Interviewer: How does the starting design, a 66-residue minibinder, sit on its target, a YcbK family protein from Xanthobacter?

Target: MRTALVGPLLASLPGLAFAEGQGVSADMRRALEARRGWPTALWLRRLSGEEVFADFRLPGGDWLPAGLVTLSWAMRDYRSDTAVEISPELIELLSRLQAGLSEIHGSAVPLVLQSGYRTLESNANTEGAARNSMHLMGQAADIKVPGFAPNAVAAAAAVVAAGGIGIYPTFTHVDVARPRFWRGEARKGA

Starting design: MSIEEFLEELLKNGSAKLLVDVLDGKSSDPSKFSKKQDKVFKEFLSDFSPGDKKILKRMYKFVEGK

Co-folded model of the target and the binder:
């Protein structure tokens, strides 16, 4: 991105502030913090490093289709780049989890998406098929949260989640199926 | 009762208060748990370090009184 013409235009725009860092992560942190108290937006980071932020809901309850589409694309199967409609209830669950963990952390934290939707092929290469069936329907996510171990994320999810919670050595599984809890094992040499 | 059915009961609306109360040493409602259910509940909590339990309590306060 070229930045040669940014300075004069920004100086003329009311309300813009550049006292903090300039990176995409800093912008998304500020955007999420501006929405504190209402879980209506979600900040995801993909394994590629891609930062994704979207408003998916108006305050007061109406879904925002453009945000749901953006987040469904972000949560696509990373092996095949195949997307499905991700459950809005999962997106809201992730937003509630992010809001609470950000409050505990003292600043906004991203959810680092390890896996969202899985195709049949991708899921077949994943251990624990029964637990992974919710990924086939866009109803589950495996996440890391910077600053929190997987058990800590699971503890937070127990308060805000209505579905399954799986604790793995390097990530936490959450879904919007019936409430359930398990421990998973690391995959070696996978 | 399966572990899934047990967790479903705990994670329903109001179940977060139960988790916090048990962590604080307050009585749960004994009529809701068999000895087997109580064991599963305690095993669930044993997966959480003192720091994890603190996170659970802070999440509850965030949700409750925000």
């Amino acid at each position: 991105m070229r930045t040669a013409l940014v300075g004069p235009l920004l100086a003329s725009l009311p309300g813009l502030a550049f006292a903090e860092g300039q990176g995409v992560s800093a912008d998304m942190r500020r955007a999420l913090e501006a929405r504190r108290g209402w879980p209506t937006a979600l900040w995801l980071r993909r394994l590629s490093g891609e930062e994704v932020f979207a408003d998916f809901r108006l305050p007061g309850g109406d879904w925002l289709p453009a945000g749901l589409v953006t987040l469904s694309w972000a949560m696509r199967d990373y092996r095949s780049d195949t997307a499905v409609e991700i459950s809005p209830e999962l997106i809201e669950l992730l937003s509630r989890l992010q809001a609470g963990l950000s409050e505990i952390h003292g600043s906004a934290v991203p959810l680092v998406l390890q896996s969202g939707y899985r195709t049949l092929e991708s899921n077949a290469n994943t251990e624990g098929a029964a637990r992974n069936s919710m990924h086939l329907m866009g109803q589950a996510a495996d996440i890391k949260v910077p600053g929190f171990a997987p058990n800590a994320v699971a503890a937070a999810a127990a308060v805000v989640a209505a579905g399954g919670i799986g604790i793995y050595p390097t990530f936490t599984h959450v879904d919007v199926a019936r409430p359930r809890f398990w421990r998973g094992e690391a995959r070696k040499g996978a | 009762m399966s572990i899934e059915e047990f967790l479903e009961e705990l994670l329903k609306n109001g179940s977060a208060k139960l988790l916090v109360d048990v962590l604080d040493g307050k009585s749960s409602d004994p009529s809701k748990f068999s000895k087997k259910q109580d064991k599963v509940f305690k095993e669930f909590l044993s997966d959480f370090s003192p720091g994890d339990k603190k996170i659970l309590k802070r999440m509850y306060k965030f949700v409750e009184g925000k």

Designer: All structures and binding effects here are computed, not measured. Binder helix 4 lays I55, L56, M59, F62 and V63 across a largely nonpolar target surface including G100, I104, A152, A155 and V159. Binder helices 1 and 3 reach target F181, with salt bridges from binder E8 and D47 to target R178 and R183, respectively. Each trial is compared with the parent, the best design so far.

Interviewer: Does A16I/D52N/M59W favour binding or disfavour it?

Designer: Disfavours it, by prediction. The variant has no reliable placement. Parent M59 fits among target G100, I104, A156 and V159, where tryptophan may be too bulky, but the other substitutions could also contribute.

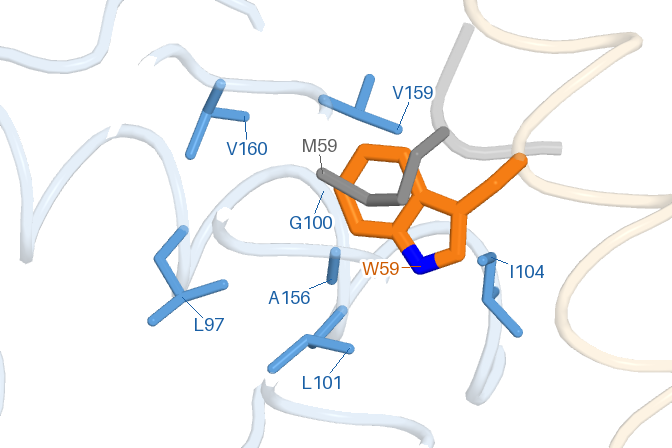
M59W, old side chain gray and new orange, with target G100, I104, A156 and V159 in blue. Throughout, dashed lines are the polar contacts of just the one model drawn; some don't hold up in repeat predictions, and the text doesn't count them.

Interviewer: Briefly, what is the expected effect of E4D/D52Q/F62L?

Designer: It is expected to diminish binding, and the pose becomes uncertain. Leucine may cover target A99, G100 and E103 less well than the binder's F62 ring, though that substitution isn't isolated.

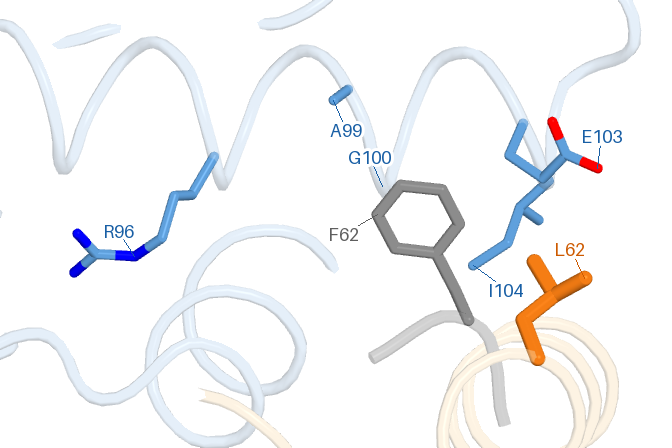
F62L with target A99, G100 and E103.

Interviewer: What is the expected affinity change for A16S/F48Y?

Designer: A decrease, with no dependable pose. Parent A16 meets target V159, and parent F48 meets target N151, A154 and A155. Each substitution adds a hydroxyl, which may be costly to bury.

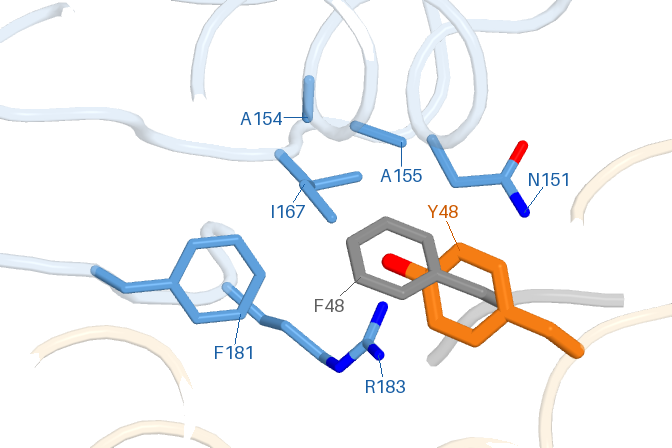
F48Y with target N151, A154, A155 and F181.

Interviewer: Would F44Y/F62M tighten or loosen the grip?

Designer: Loosen it, the prediction says, leaving the placement unresolved. Parent F44 rests against target F181, and parent F62 over target G100. Either the added hydroxyl or the lost ring could be responsible.

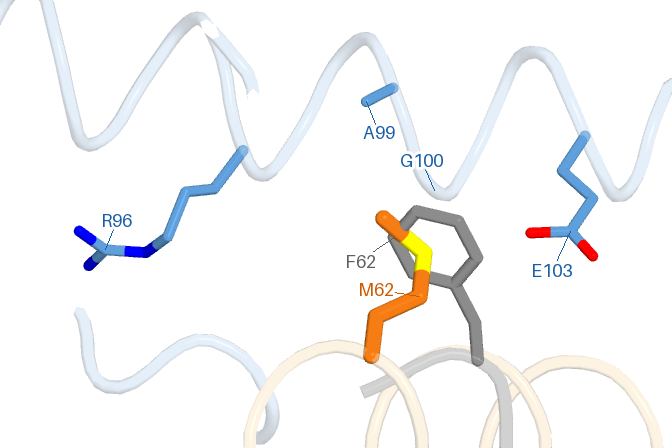
F62M with target R96, A99, G100 and E103.

Interviewer: Is the binder improved by I55L/M59L?

Designer: It appears not; predicted binding worsens, and no clear pose emerges. Parent I55 contacts target F148 and A152, while parent M59 reaches between target helices. Both positions stay hydrophobic, so shape probably matters.

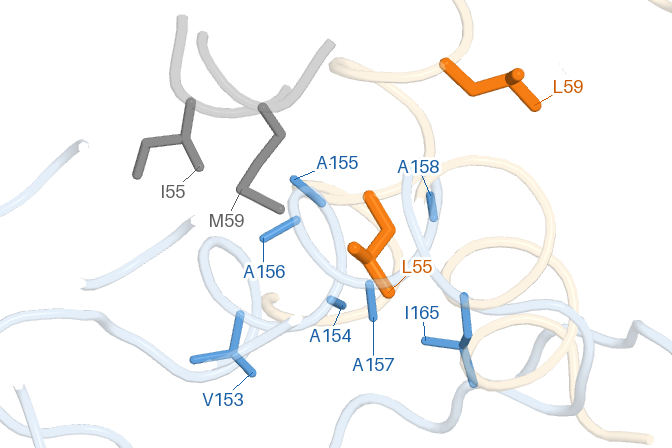
I55L/M59L laid onto the parent's pose, with target A155, A156 and V159.

Interviewer: Is D52L/K66Y an improvement or a regression?

Designer: A predicted regression, without a trustworthy pose. Parent D52 meets target N151 and A152, while parent K66 only grazes target R36 and G37. Leucine may suit the polar asparagine poorly, but the cause is unsettled.

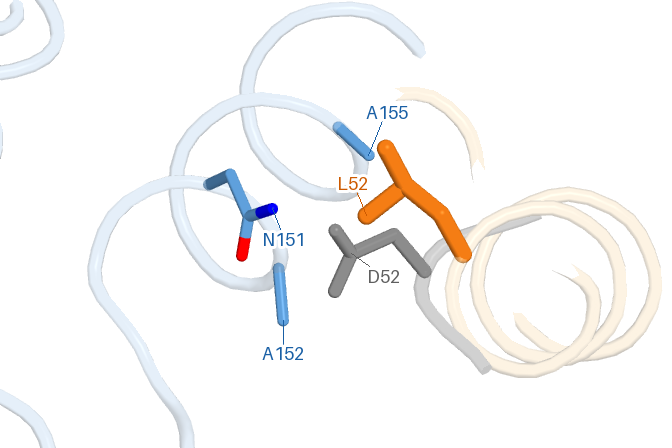
D52L with target N151, A152 and A155.

Interviewer: Does L7W favour binding or disfavour it?

Designer: Neither, it seems from the prediction, so the parent stays. Tryptophan keeps leucine's contact with target F181 and adds A158 and I165, while binder I3 also reaches that phenylalanine. Binder E8 loses its salt bridge, possibly offsetting the gains.

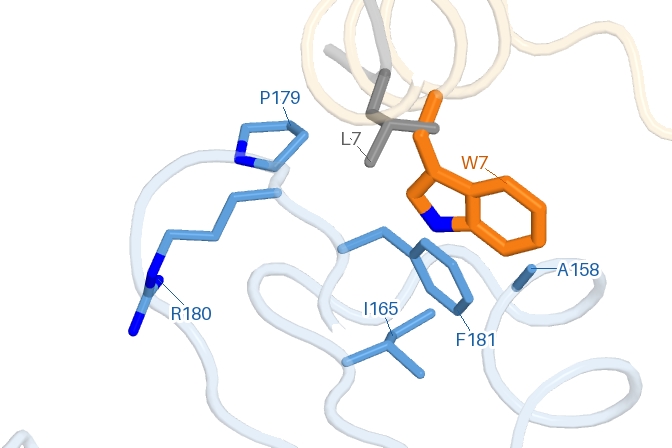
L7W with target A158, I165 and F181.

Interviewer: In short, what should E8Y do to binding?

Designer: It is expected to enhance it, and becomes the parent. Tyrosine gives up the salt bridge to target R178 but stays against P179, perhaps because aromatic rings stack well on proline. Binder E4 gains contact with that proline as binder L11 loses it, and binder L7 leaves target F181.

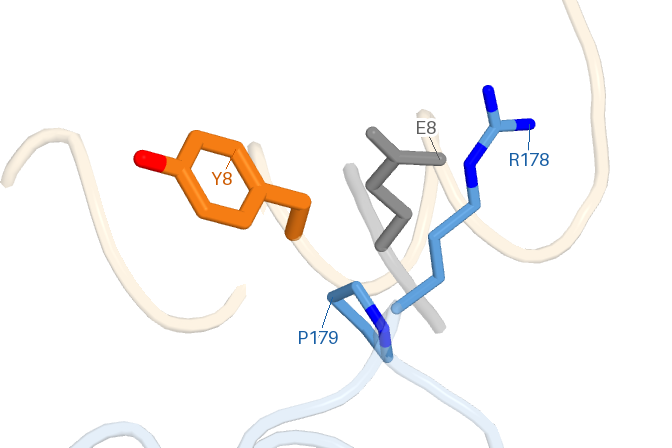
E8Y with target R178 and P179.

Interviewer: What affinity change is expected for F48L?

Designer: A decrease. In this parent, F48 lies against target A154, A155 and F181, whereas leucine merely brushes target N151 and A155. Binder L7 gains contact with target F181 as binder D47 loses it. The smaller side chain probably underfills the site.

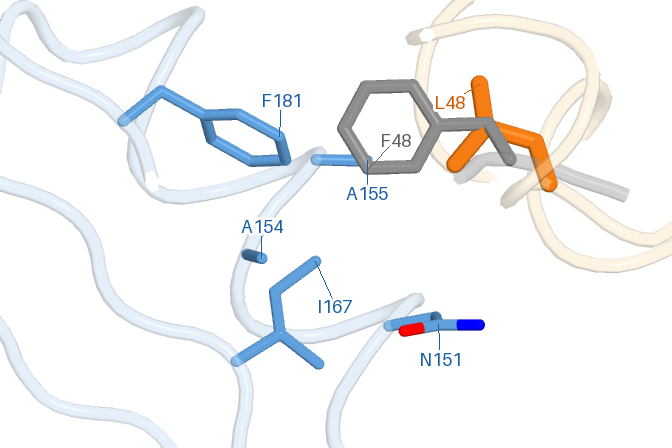
F48L with target N151, A154, A155 and F181.

Interviewer: Would Y8L/I55L tighten or loosen the grip?

Designer: Loosen it, as modelled. Binder L8 still meets target P179, and binder L55 adds target A156 to I104, F148 and A152. But the pose shifts, and binder E4, D47 and F48 lose contacts. Either substitution could be the cause.

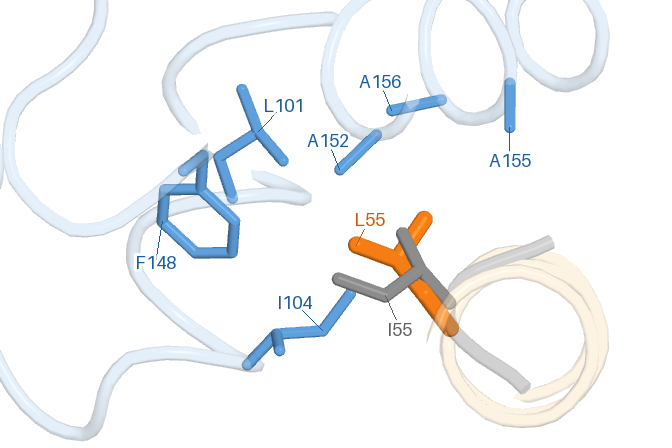
I55L with target I104, F148, A152 and A156.

Interviewer: Is the binder improved by E9V/L11R/I55V?

Designer: It appears so; predicted binding improves, and all three carry forward. Binder position 11 trades target A158 for A161, and its arginine hydrogen-bonds to the backbone of target A177. Binder V55 keeps target F148 and A152 but loses I104. Position 9 makes no lasting contact either way, while binder I3 and L7 gain target F181. No single substitution can take the credit.

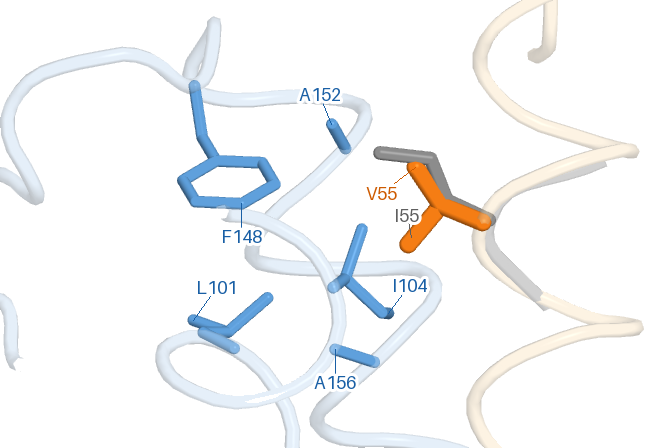
I55V with target I104, F148 and A152.

Interviewer: Is M59N/V63W an improvement or a regression over the parent?

Designer: A large predicted regression, with no credible placement. Asparagine puts a short polar group in methionine's nonpolar site, and tryptophan may crowd target W38 and V159, which parent V63 touches. Either could disrupt the fit.

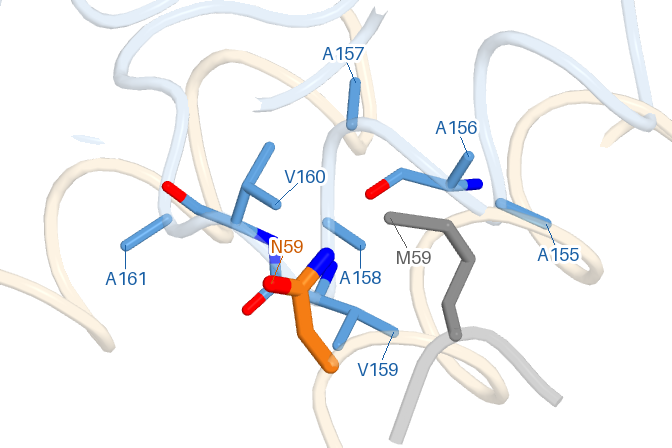
M59N laid onto the parent's pose, with target A155, A156 and V159.

Interviewer: Does I3Y/E5N favour binding or disfavour it?

Designer: Favours it, by prediction, giving a new parent. Where isoleucine meets only target F181, tyrosine also reaches A158, I165, P179 and R180, and hydrogen-bonds to the A162 backbone. Binder F6 and F44 gain target A158, binder L7 trades target R180 and F181 for A161, and binder R11 loses its hydrogen bond. Position 5 stays off the interface, so tyrosine is the likelier contributor, though it isn't tested alone.

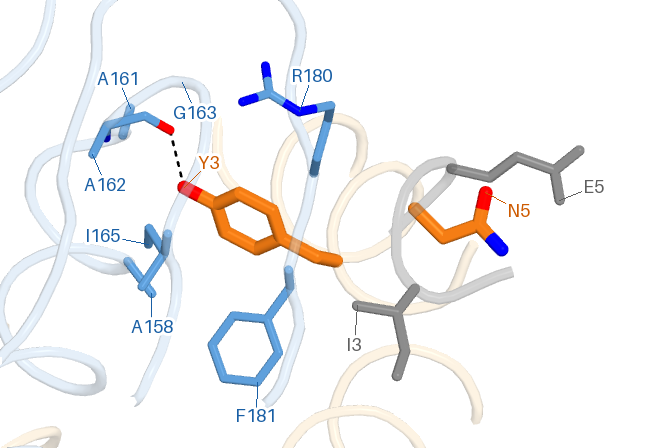
I3Y/E5N with target A158, A162, I165, R180 and F181.

Interviewer: What is the expected effect of E43S?

Designer: It is expected to diminish binding. Neither side chain at this binder helix 3 position touches the target consistently, so the contacts don't explain the result.

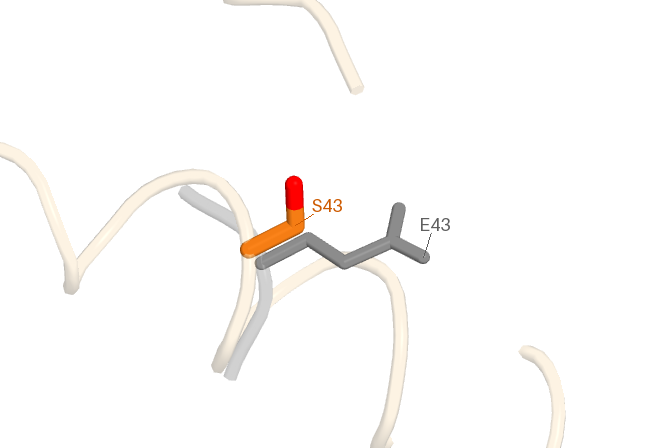
E43S, with no target residue close enough to draw.

Interviewer: What is the expected affinity change for V40A/D47H/K66Q?

Designer: An increase, and all three are kept. Parent D47 only skims target R183, whereas histidine makes a backbone hydrogen bond with it and leans on target F181. Binder position 66 swaps its contact and hydrogen bond with target G37 for a hydrogen bond to R35 and contact with W38. Position 40 stays out of steady contact, while binder F48 gains target A154 and binder F62 gains target R35. Ring packing and glutamine's amide may both help, but their shares are unknown.

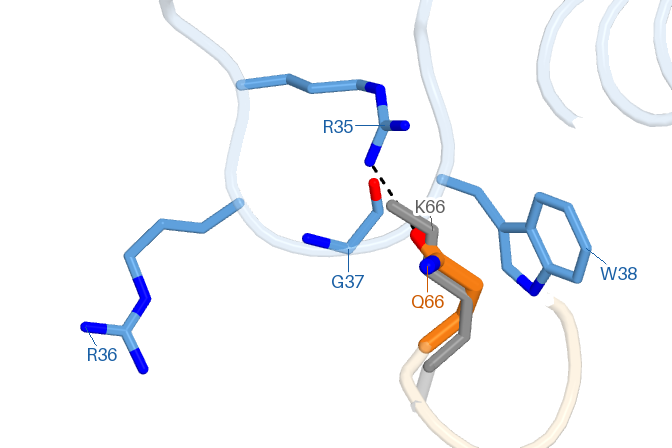
K66Q with target R35, G37 and W38.

Interviewer: Which design is best overall?

Designer: That one, carrying I3Y/E5N/E8Y/E9V/L11R/V40A/D47H/I55V/K66Q. It is predicted to bind far better than the start, with a confidently modelled interface.

Final design: MSYENFLYVLRKNGSAKLLVDVLDGKSSDPSKFSKKQDKAFKEFLSHFSPGDKKVLKRMYKFVEGQ

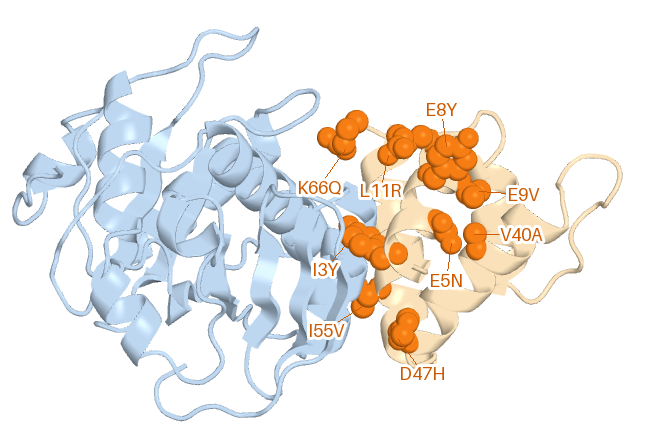
The final complex, target pale blue and binder pale orange, with side chains that differ from the start as orange spheres.

Interviewer: What does this target want from a binder?

Designer: The predictions favour closely fitted nonpolar side chains on binder helix 4: V55 against target F148 and A152, L56 and V63 against target V159, flexible M59 between the target helices, and the F62 ring over target G100.

They also favour rings around target P179 and F181. Binder Y3, F44, H47 and F48 all meet that phenylalanine. Tyrosine at binder position 8 helps by itself despite costing a salt bridge, although it isn't among the final design's main contacts. Polar groups suit places with a hydrogen-bond partner, such as binder R58 by the backbone of target I104 and binder Q66 by target R35.

The predictions disfavour shrinking binder F48 to leucine, and replacing binder E43 with serine even though it lacks a steady contact. Every variant altering binder A16, D52, M59 or F62, or placing leucine at 55, also fares worse, but those substitutions always come with others, so they call for caution without proving any one residue essential.